Client: The target is a DUF4287 domain-containing protein from an Acidobacteriota bacterium.

Target sequence: MPESKDLERLVRARMTKTGESYTAARAQLLDKHSRETVPSTPKARYAQVAGMSDAAVQNKTGRTWVQWVGVLDAGEAHAMSHRDIARYVHEQHQVSLWWAQTVTIGYERIRGLREKGQRRGGGYDVNKSRTVPVPLHRLYQAFSTARVRRRWLPDPELTVRTSTRDKSIRFRTTGGDGVEVYFQAKGEQKSQVQVQHRQLATPADAETVRAYWTEALARLTVLLSP

Starting minibinder sequence: NFFENLERKLDEYAREYLFVSLRELVEMLKEARKDSGLTEEEVEEELARFLLILVDLMGFEGDEETYREIRRRARKIVKRRLR

Predicted starting complex, target first:
């Protein structure tokens, strides 16, 4: 861990670079420090991680992903905000504003500068969706009726805060987390649920909760399936 | 409902983390189209691809039907805004 003065400086620099709150920037730096030895994205996976082929990015911007990463690393883009990276790409490399956004977010993903589920105000969200071969109301009741809910989701206990029939439920966990659930018909005998578990403190917490909901929704599917 | 709020959620994410609104992103794509020769379908696919990346960064995971729905809705947003 860096010394306190060094950490404060790095947090403020990251706030300027990313637009994150103090709390979010600090959490990121502490998490990154603990993962210092994790291997970087292999060059062979750049296009997959960025979400666009080398042929496409080269056709639109004049450079492959390996080339963009090299240019941006040399320009120390890891120390720049998203806005500043995009401006640099646009102005210094004569790429349209749209393709500059695309290059920037691809670079950030390749270099791990943007974490999945991270909120600007701090914390992490998990969002899970599952389609189930049952009518909408039956899926809704599996969440809204405590007796039914306990059969597939016994822990943690959820308290209903608000509920709109066949559309949404807002829960609170005993630990104070917010859980928002949304429902949509996909047909007469087919419906979909989406769970958002909000304001988790760390990436490790988010991964634990993500696995939890994956397993819980699998149990729900078994419970409700004919 | 995630789908009922998808455009708002994408706009909030873009403003908060990319420092541009969804409207500004769409305008940037419109400008890029002028210079690049992209067809209407290619523009729709490009925006949908970008928005799916944002959905992933927001921490969302879903089944294939969910992503198909998100892609479909993103294309509708683009068609409306490109008229």
């Amino acid at each position: 861990m860096p010394e306190s003065k060094d950490l404060e400086r790095l947090v403020r620099a990251r706030m300027t670079k990313t637009g994150e709150s103090y709390t979010a920037a600090r959490a990121q730096l502490l998490d990154k420090h603990s993962r210092e030895t994790v291997p970087s994205t292999p060059k062979a996976r750049y296009a997959q991680v960025a979400g666009m082929s080398d042929a496409a990015v080269q056709n639109k911007t004049g450079r492959t992903w390996v080339q963009w990463v090299g240019v941006l690393d040399a320009g120390e883009a890891h120390a720049m905000s998203h806005r500043d990276i995009a401006r640099y790409v646009h102005e210094q490399h004569q790429v349209s504003l749209w393709w500059a956004q695309t290059v920037t977010i691809g670079y950030e993903r390749i270099r791990g500068l943007r974490e999945k589920g991270q909120r600007r105000g701090g914390g992490y969200d998990v969002n899970k969706s599952r389609t189930v071969p049952v009518p909408l109301h039956r899926l809704y009741q599996a969440f809204s009726t405590a007796r039914v809910r306990r059969r597939w989701l016994p822990d943690p206990e959820l308290t209903v805060r608000t509920s709109t029939r066949d559309k949404s439920i807002r829960f609170r966990t005993t630990g104070g987390d917010g859980v928002e659930v949304y429902f949509q018909a996909k047909g007469e005998q087919k419906s979909q649920v989406q769970v958002q578990h909000r304001q988790l403190a760390t990436p490790a917490d988010a991964e634990t909760v993500r696995a939890y909901w994956t397993e819980a929704l699998a149990r729900l599917t078994v419970l409700l399936s004919p | 409902n995630f789908f009922e709020n998808l455009e708002r959620k994408l706009d909030e994410y873009a403003r908060e983390y990319l420092f541009v609104s969804l409207r500004e992103l769409v305008e940037m794509l419109k400008e890029a189209r002028k210079d690049s020769g992209l067809t209407e379908e290619e523009v729709e696919e490009e925006l949908a691809r970008f928005l799916l990346i944002l959905v992933d960064l927001m921490g969302f995971e879903g089944d294939e039907e969910t992503y198909r729905e998100i892609r479909r809705r993103a294309r509708k947003i683009v068609k409306r805004r490109l008229r």

Consultant: The complexes are computed models, and every binding outcome is a prediction drawn from them rather than a measurement.

Client: The first round mutates the binder with T66S, in helix 4. T66 hydrogen-bonds to target S129 and Q192 and rests against S129. What happens?

Consultant: The mutation is predicted to be advantageous, and it is carried forward in the best design so far. Serine keeps both hydrogen bonds, while binder Y13, F60 and D63 gain hydrogen bonds to target R114, K116 and S129, respectively. Removing the methyl group may let the chains settle closer.

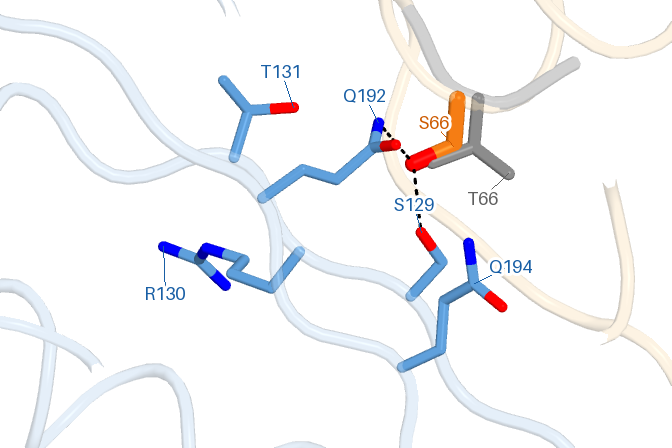
T66S near target S129 and Q192, with the old side chain gray, the new one orange and target residues blue. Each close-up shows one of several predicted models, with close polar atoms joined by dashes; some don't hold up in repeat predictions, and the text doesn't count them.

Client: What about N1F with E65Y? N1 touches target Y182 and hydrogen-bonds to Q194; E65, in helix 4, touches target T131 and forms a salt bridge with K190.

Consultant: The pair is predicted to be severely damaging. Neither ring finds a steady partner, and the binder shifts position. Losing the polar contacts may be responsible, though neither mutation can be singled out.

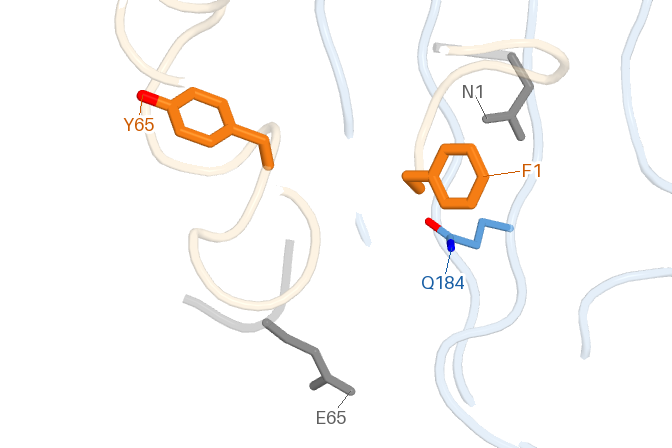
N1F and E65Y with target Q184, the previous binder laid onto the new pose.

Client: And E61F? In the binder's strand, E61 pairs its backbone with target N127 and S129 and forms salt bridges with K128 and R210.

Consultant: That is predicted to be highly damaging. The ring lies against target K116, K128 and R210, but the salt bridges and the backbone bond to S129 disappear. This positive patch probably wants an acid.

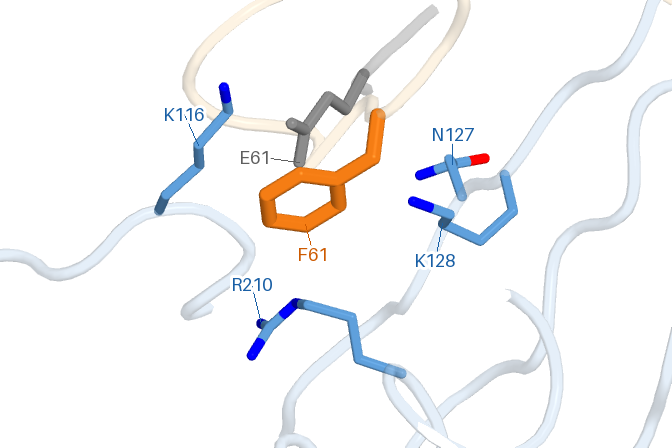
E61F among target K116, N127, K128 and R210.

Client: How do L29F and F60W fare? L29, in helix 2, touches target W98. F60, in the strand, lies against target N127 and S129, its backbone bonding to K116.

Consultant: Together they are predicted to be damaging. Those contacts persist, and W60 adds a hydrogen bond to target S129. However, binder L25 and F50 lose touch with target W98 and Q101, respectively, and binder R73 nears the like-charged target K186. Extra bulk at either site may disturb the fit.

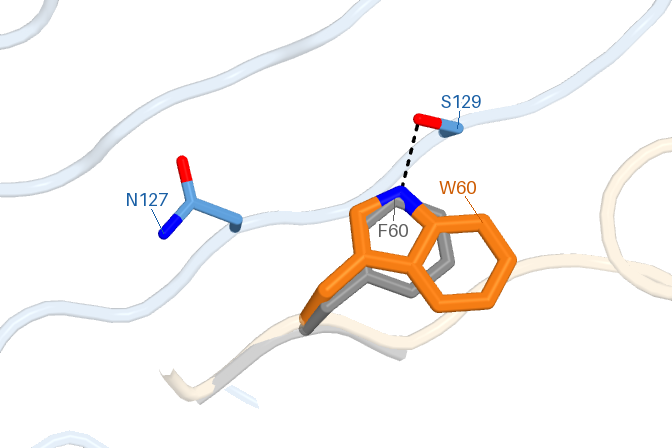
F60W beside target N127 and S129.

Client: What if F60L alone replaces that ring against target N127 and S129?

Consultant: It is predicted to be damaging. Leucine still touches target N127 but loses S129 and the backbone bond to K116. A flat ring may fit this surface better than a branched chain.

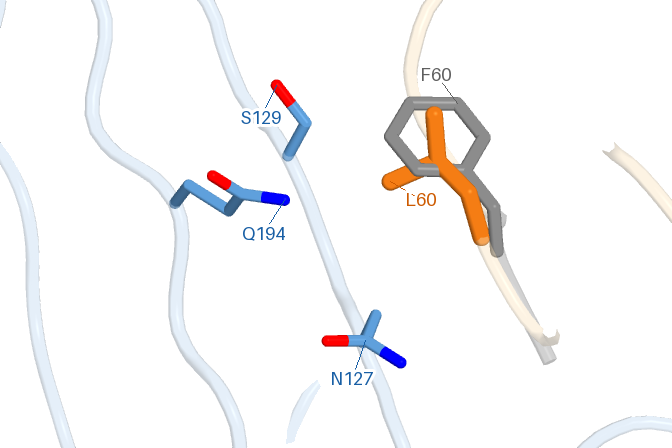
F60L with target N127, S129 and Q194.

Client: In helix 1, L18 sits against target H82 and I105. What does L18Y do?

Consultant: Tyrosine is predicted to be damaging. It keeps both partners, but binder F50 loses target Q101, and binder Y13 and L57 lose contacts with target R114. The larger side chain may displace its neighbors.

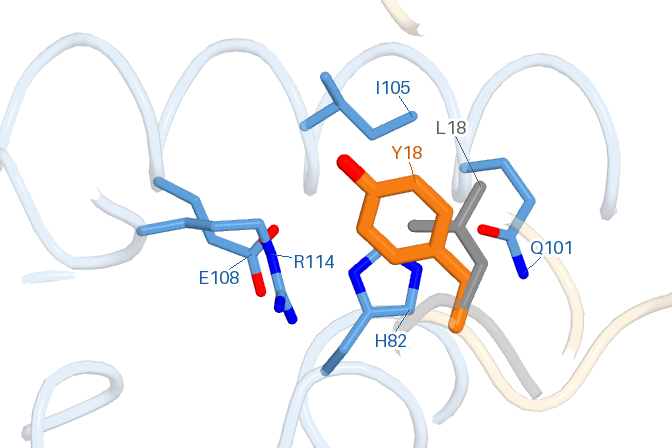
L18Y with target H82, Q101, I105 and R114.

Client: Take G59S with E61K. G59, just before the strand, bonds backbone to backbone with target N127, while E61 pairs with the charges of target K128 and R210.

Consultant: This round is predicted to be severely damaging. The binder cannot be placed reliably, so its new contacts are unknown. Lysine may be repelled by the positive patch, or serine may hinder a backbone shape that glycine allows.

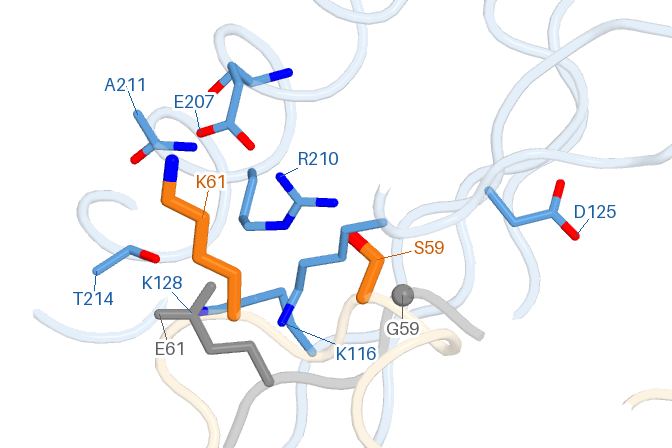
G59S and E61K laid onto the earlier design's pose, with target K116, K128 and R210.

Client: And L29V with E61A, shortening the side chains that meet target W98 and the K128 and R210 patch?

Consultant: The combination is predicted to be damaging. Valine still reaches target W98, and alanine preserves the backbone pairing, but it cannot form salt bridges. The missing charge is a plausible cause, although valine may contribute.

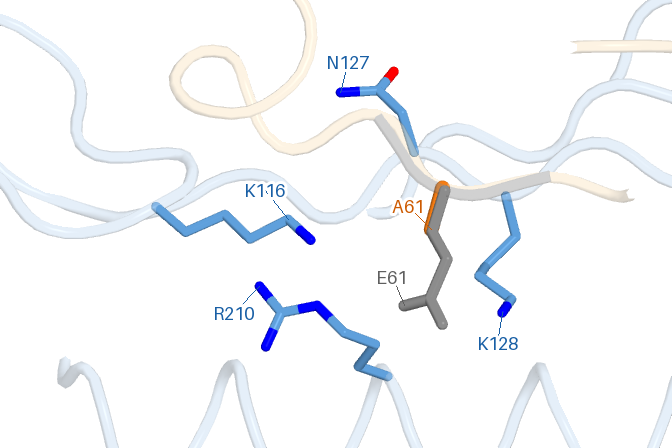
E61A with target K116, N127, K128 and R210.

Client: Near the binder's N-terminus, F3 leans on target Q192 and Q194. How does F3N compare?

Consultant: It is predicted to be tolerated, about level with the best design so far, and is not kept. Asparagine hydrogen-bonds to target Q184 and Q192, perhaps offsetting the lost packing on this polar surface.

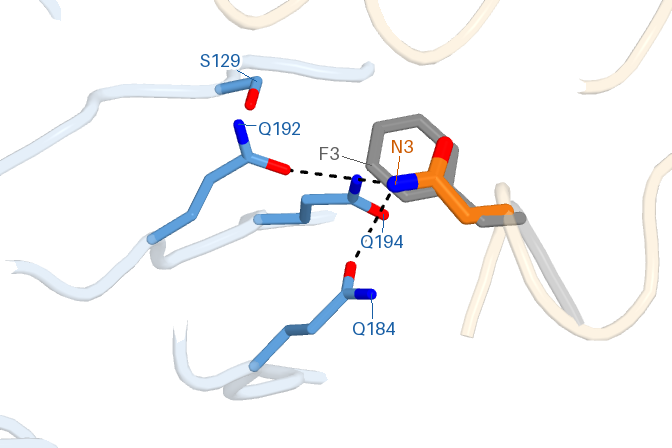
F3N with target Q184, Q192 and Q194.

Client: What about D63Y with E65R? D63, in the loop after the strand, hydrogen-bonds to target S129 and T131 and touches R130. E65 has its salt bridge to target K190.

Consultant: These are predicted to be damaging together. Tyrosine merely rests on target S129, and arginine has no steady partner. Losing either the hydrogen bonds or the salt bridge could account for it.

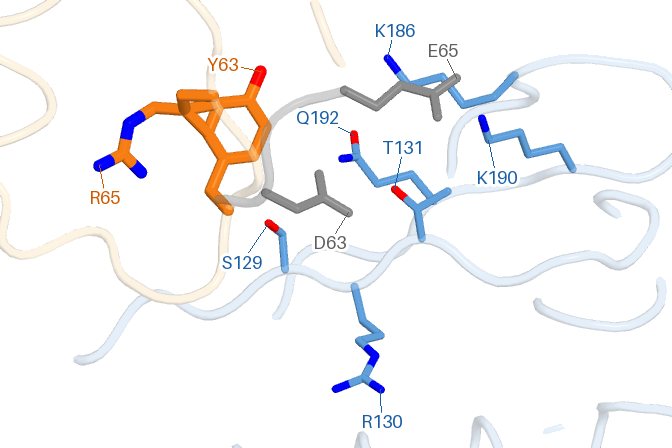
D63Y and E65R with target S129, R130, T131 and K190.

Client: Consider F2N with F19W. The backbone of F2 bonds to target Q194, and F19, just after helix 1, lies against target H82 and R83.

Consultant: The pair is predicted to be damaging. Asparagine contacts target Y182 and Q194, while tryptophan keeps target R83 and trades H82 for R120. Binder F60 and E65 lose some packing, but the contacts offer no clear explanation.

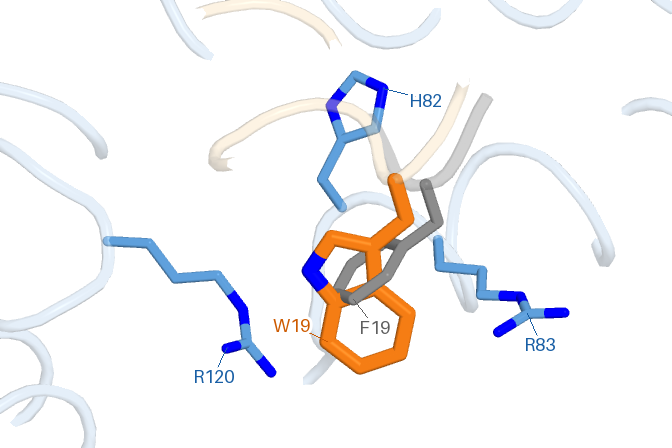
F19W with target H82, R83 and R120.

Client: And F19G with S66A? That removes the ring against target H82 and R83 and the hydroxyl bonded to target S129 and Q192.

Consultant: This is predicted to be tolerated, with no real change, so neither is kept. Glycine's backbone bonds to target R83, and alanine only grazes the serine's partners. Apparently neither ring nor hydroxyl is essential.

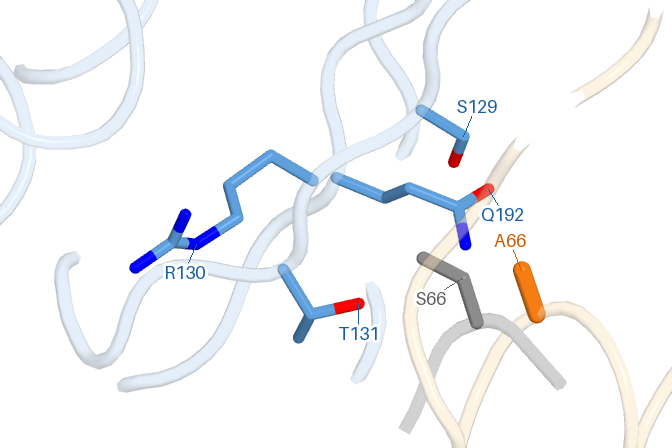
S66A with target S129, T131 and Q192.

Client: What about F19I alone, at that same contact with target H82 and R83?

Consultant: Isoleucine is predicted to be tolerated, leaving the best design so far unchanged. It touches only target R83, again suggesting that this position can do without H82.

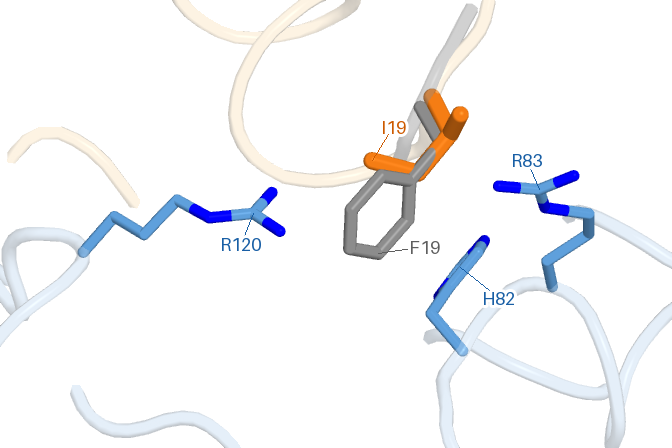
F19I beside target H82, R83 and R120.

Client: How about M28R with E46Q? M28, in helix 2, touches target L97 and W98. E46, in helix 3, touches target W98 and W99 and hydrogen-bonds to W98.

Consultant: The round is predicted to be highly damaging, and no dependable binding arrangement emerges. A charged arginine probably suits this hydrophobic patch poorly, but its effect cannot be separated from that of E46Q.

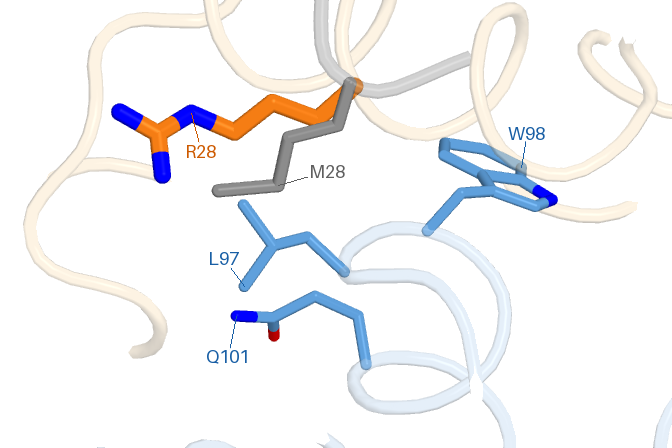
M28R laid onto the earlier design's pose, with target L97, W98 and Q101.

Client: Y13, in helix 1, hydrogen-bonds to target R114. What does Y13L do?

Consultant: It is predicted to be damaging. Leucine makes no lasting contact with the target. The lost bond may matter, but it also vanishes in the tolerated F19G and S66A round, so it is an incomplete explanation.

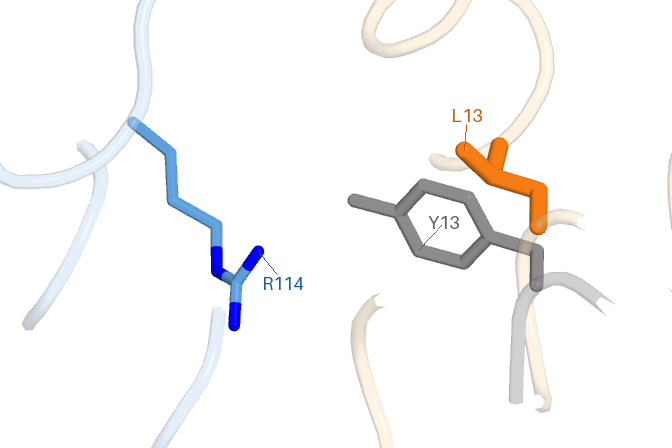
Y13L with target R114.

Client: And F60M, where the ring meets target N127 and S129?

Consultant: Methionine is predicted to be damaging. It only brushes target K116 and N127. Taken with the leucine and tryptophan rounds, this suggests that the site prefers phenylalanine's particular size and shape.

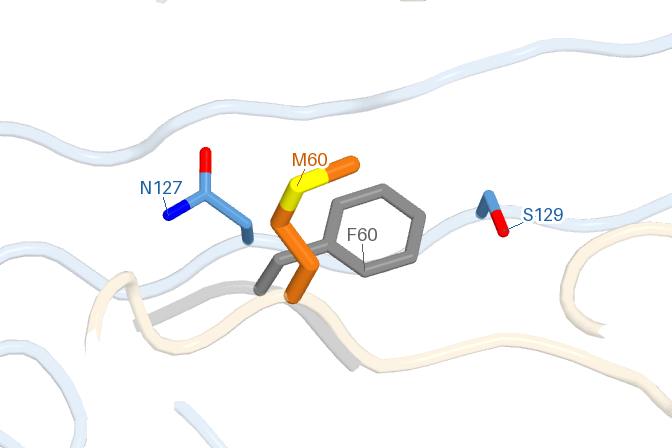
F60M beside target N127 and S129.

Client: What about E61D with R73K? E61 forms salt bridges with target K128 and R210; R73, in helix 4, has no steady target contact.

Consultant: The pair is predicted to be advantageous, and both join the best design so far. Aspartate keeps the backbone pairing and the salt bridge to target K128, and touches R210 without bridging it. Binder K73 has no steady partner either. A shorter acid may fit better, but the contacts do not clearly explain the gain, and neither mutation can take sole credit.

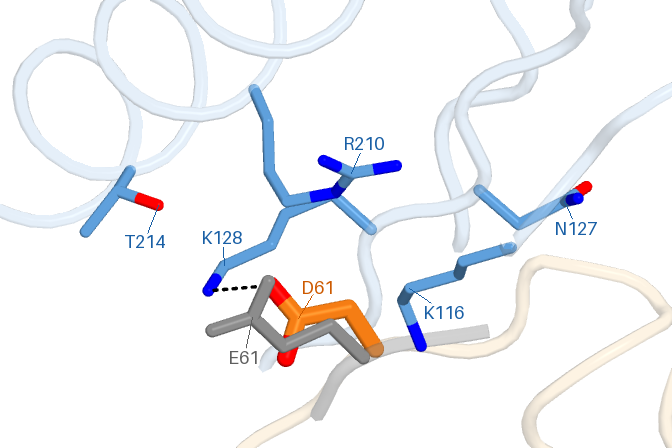
E61D with target K116, N127, K128 and R210.

Client: On that design, how does L18H fare, replacing the leucine against target H82 and I105?

Consultant: Histidine is predicted to be damaging. It loses target I105 and only skims H82 and R114. Since tyrosine also fares worse, the site seems to prefer a compact aliphatic side chain to a polar ring.

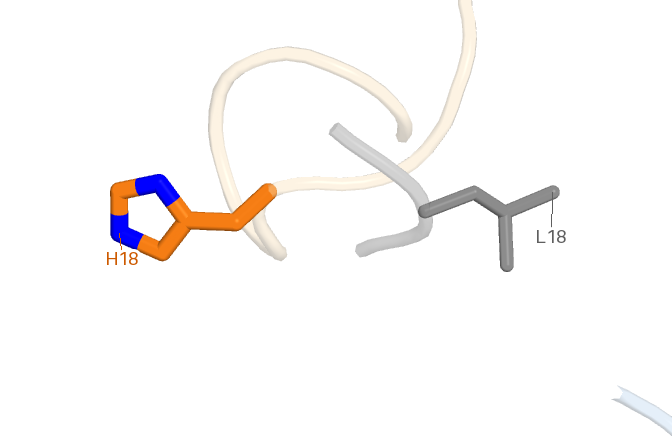
L18H, with the previous binder laid onto the new pose.

Client: Which design is best overall?

Consultant: The one carrying T66S, E61D and R73K. Together these are predicted to be strongly advantageous over the start, with a confidently modeled interface.

Final sequence: NFFENLERKLDEYAREYLFVSLRELVEMLKEARKDSGLTEEEVEEELARFLLILVDLMGFDGDEESYREIRRKARKIVKRRLR

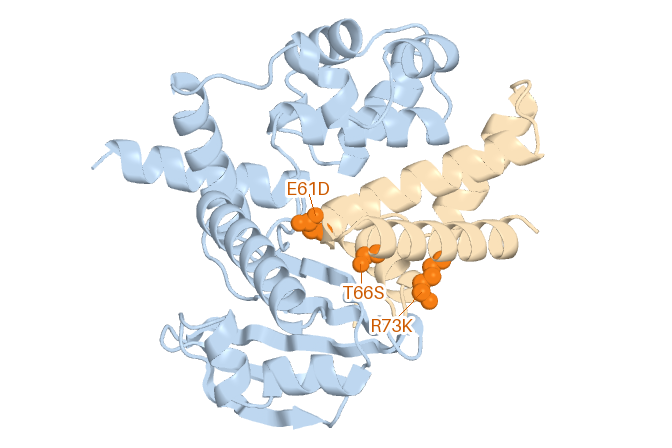
The final complex, target pale blue and binder pale orange, with side chains that differ from the start as orange spheres.

Client: So what does this target want from a binder?

Consultant: The predictions favor a short strand pairing with target N127 and S129, with glycine at binder position 59, phenylalanine at 60 and an acid at 61 facing target K128 and R210. Nearby, they favor keeping binder D63 against target T131, binder E65 against target K190, and a small residue at binder position 66.

They also favor hydrophobic cover for target W98 and I105, supplied by binder L18, L25, M28, L29, L47, F50 and L57, although of these only L18 is mutated on its own. Binder Y13 is best retained, while positions 3 and 19 accept some smaller side chains. The predictions argue against removing the acid at binder position 61, replacing F60 or putting a polar ring at 18, and, less certainly, against adding charge or bulk beside target W98.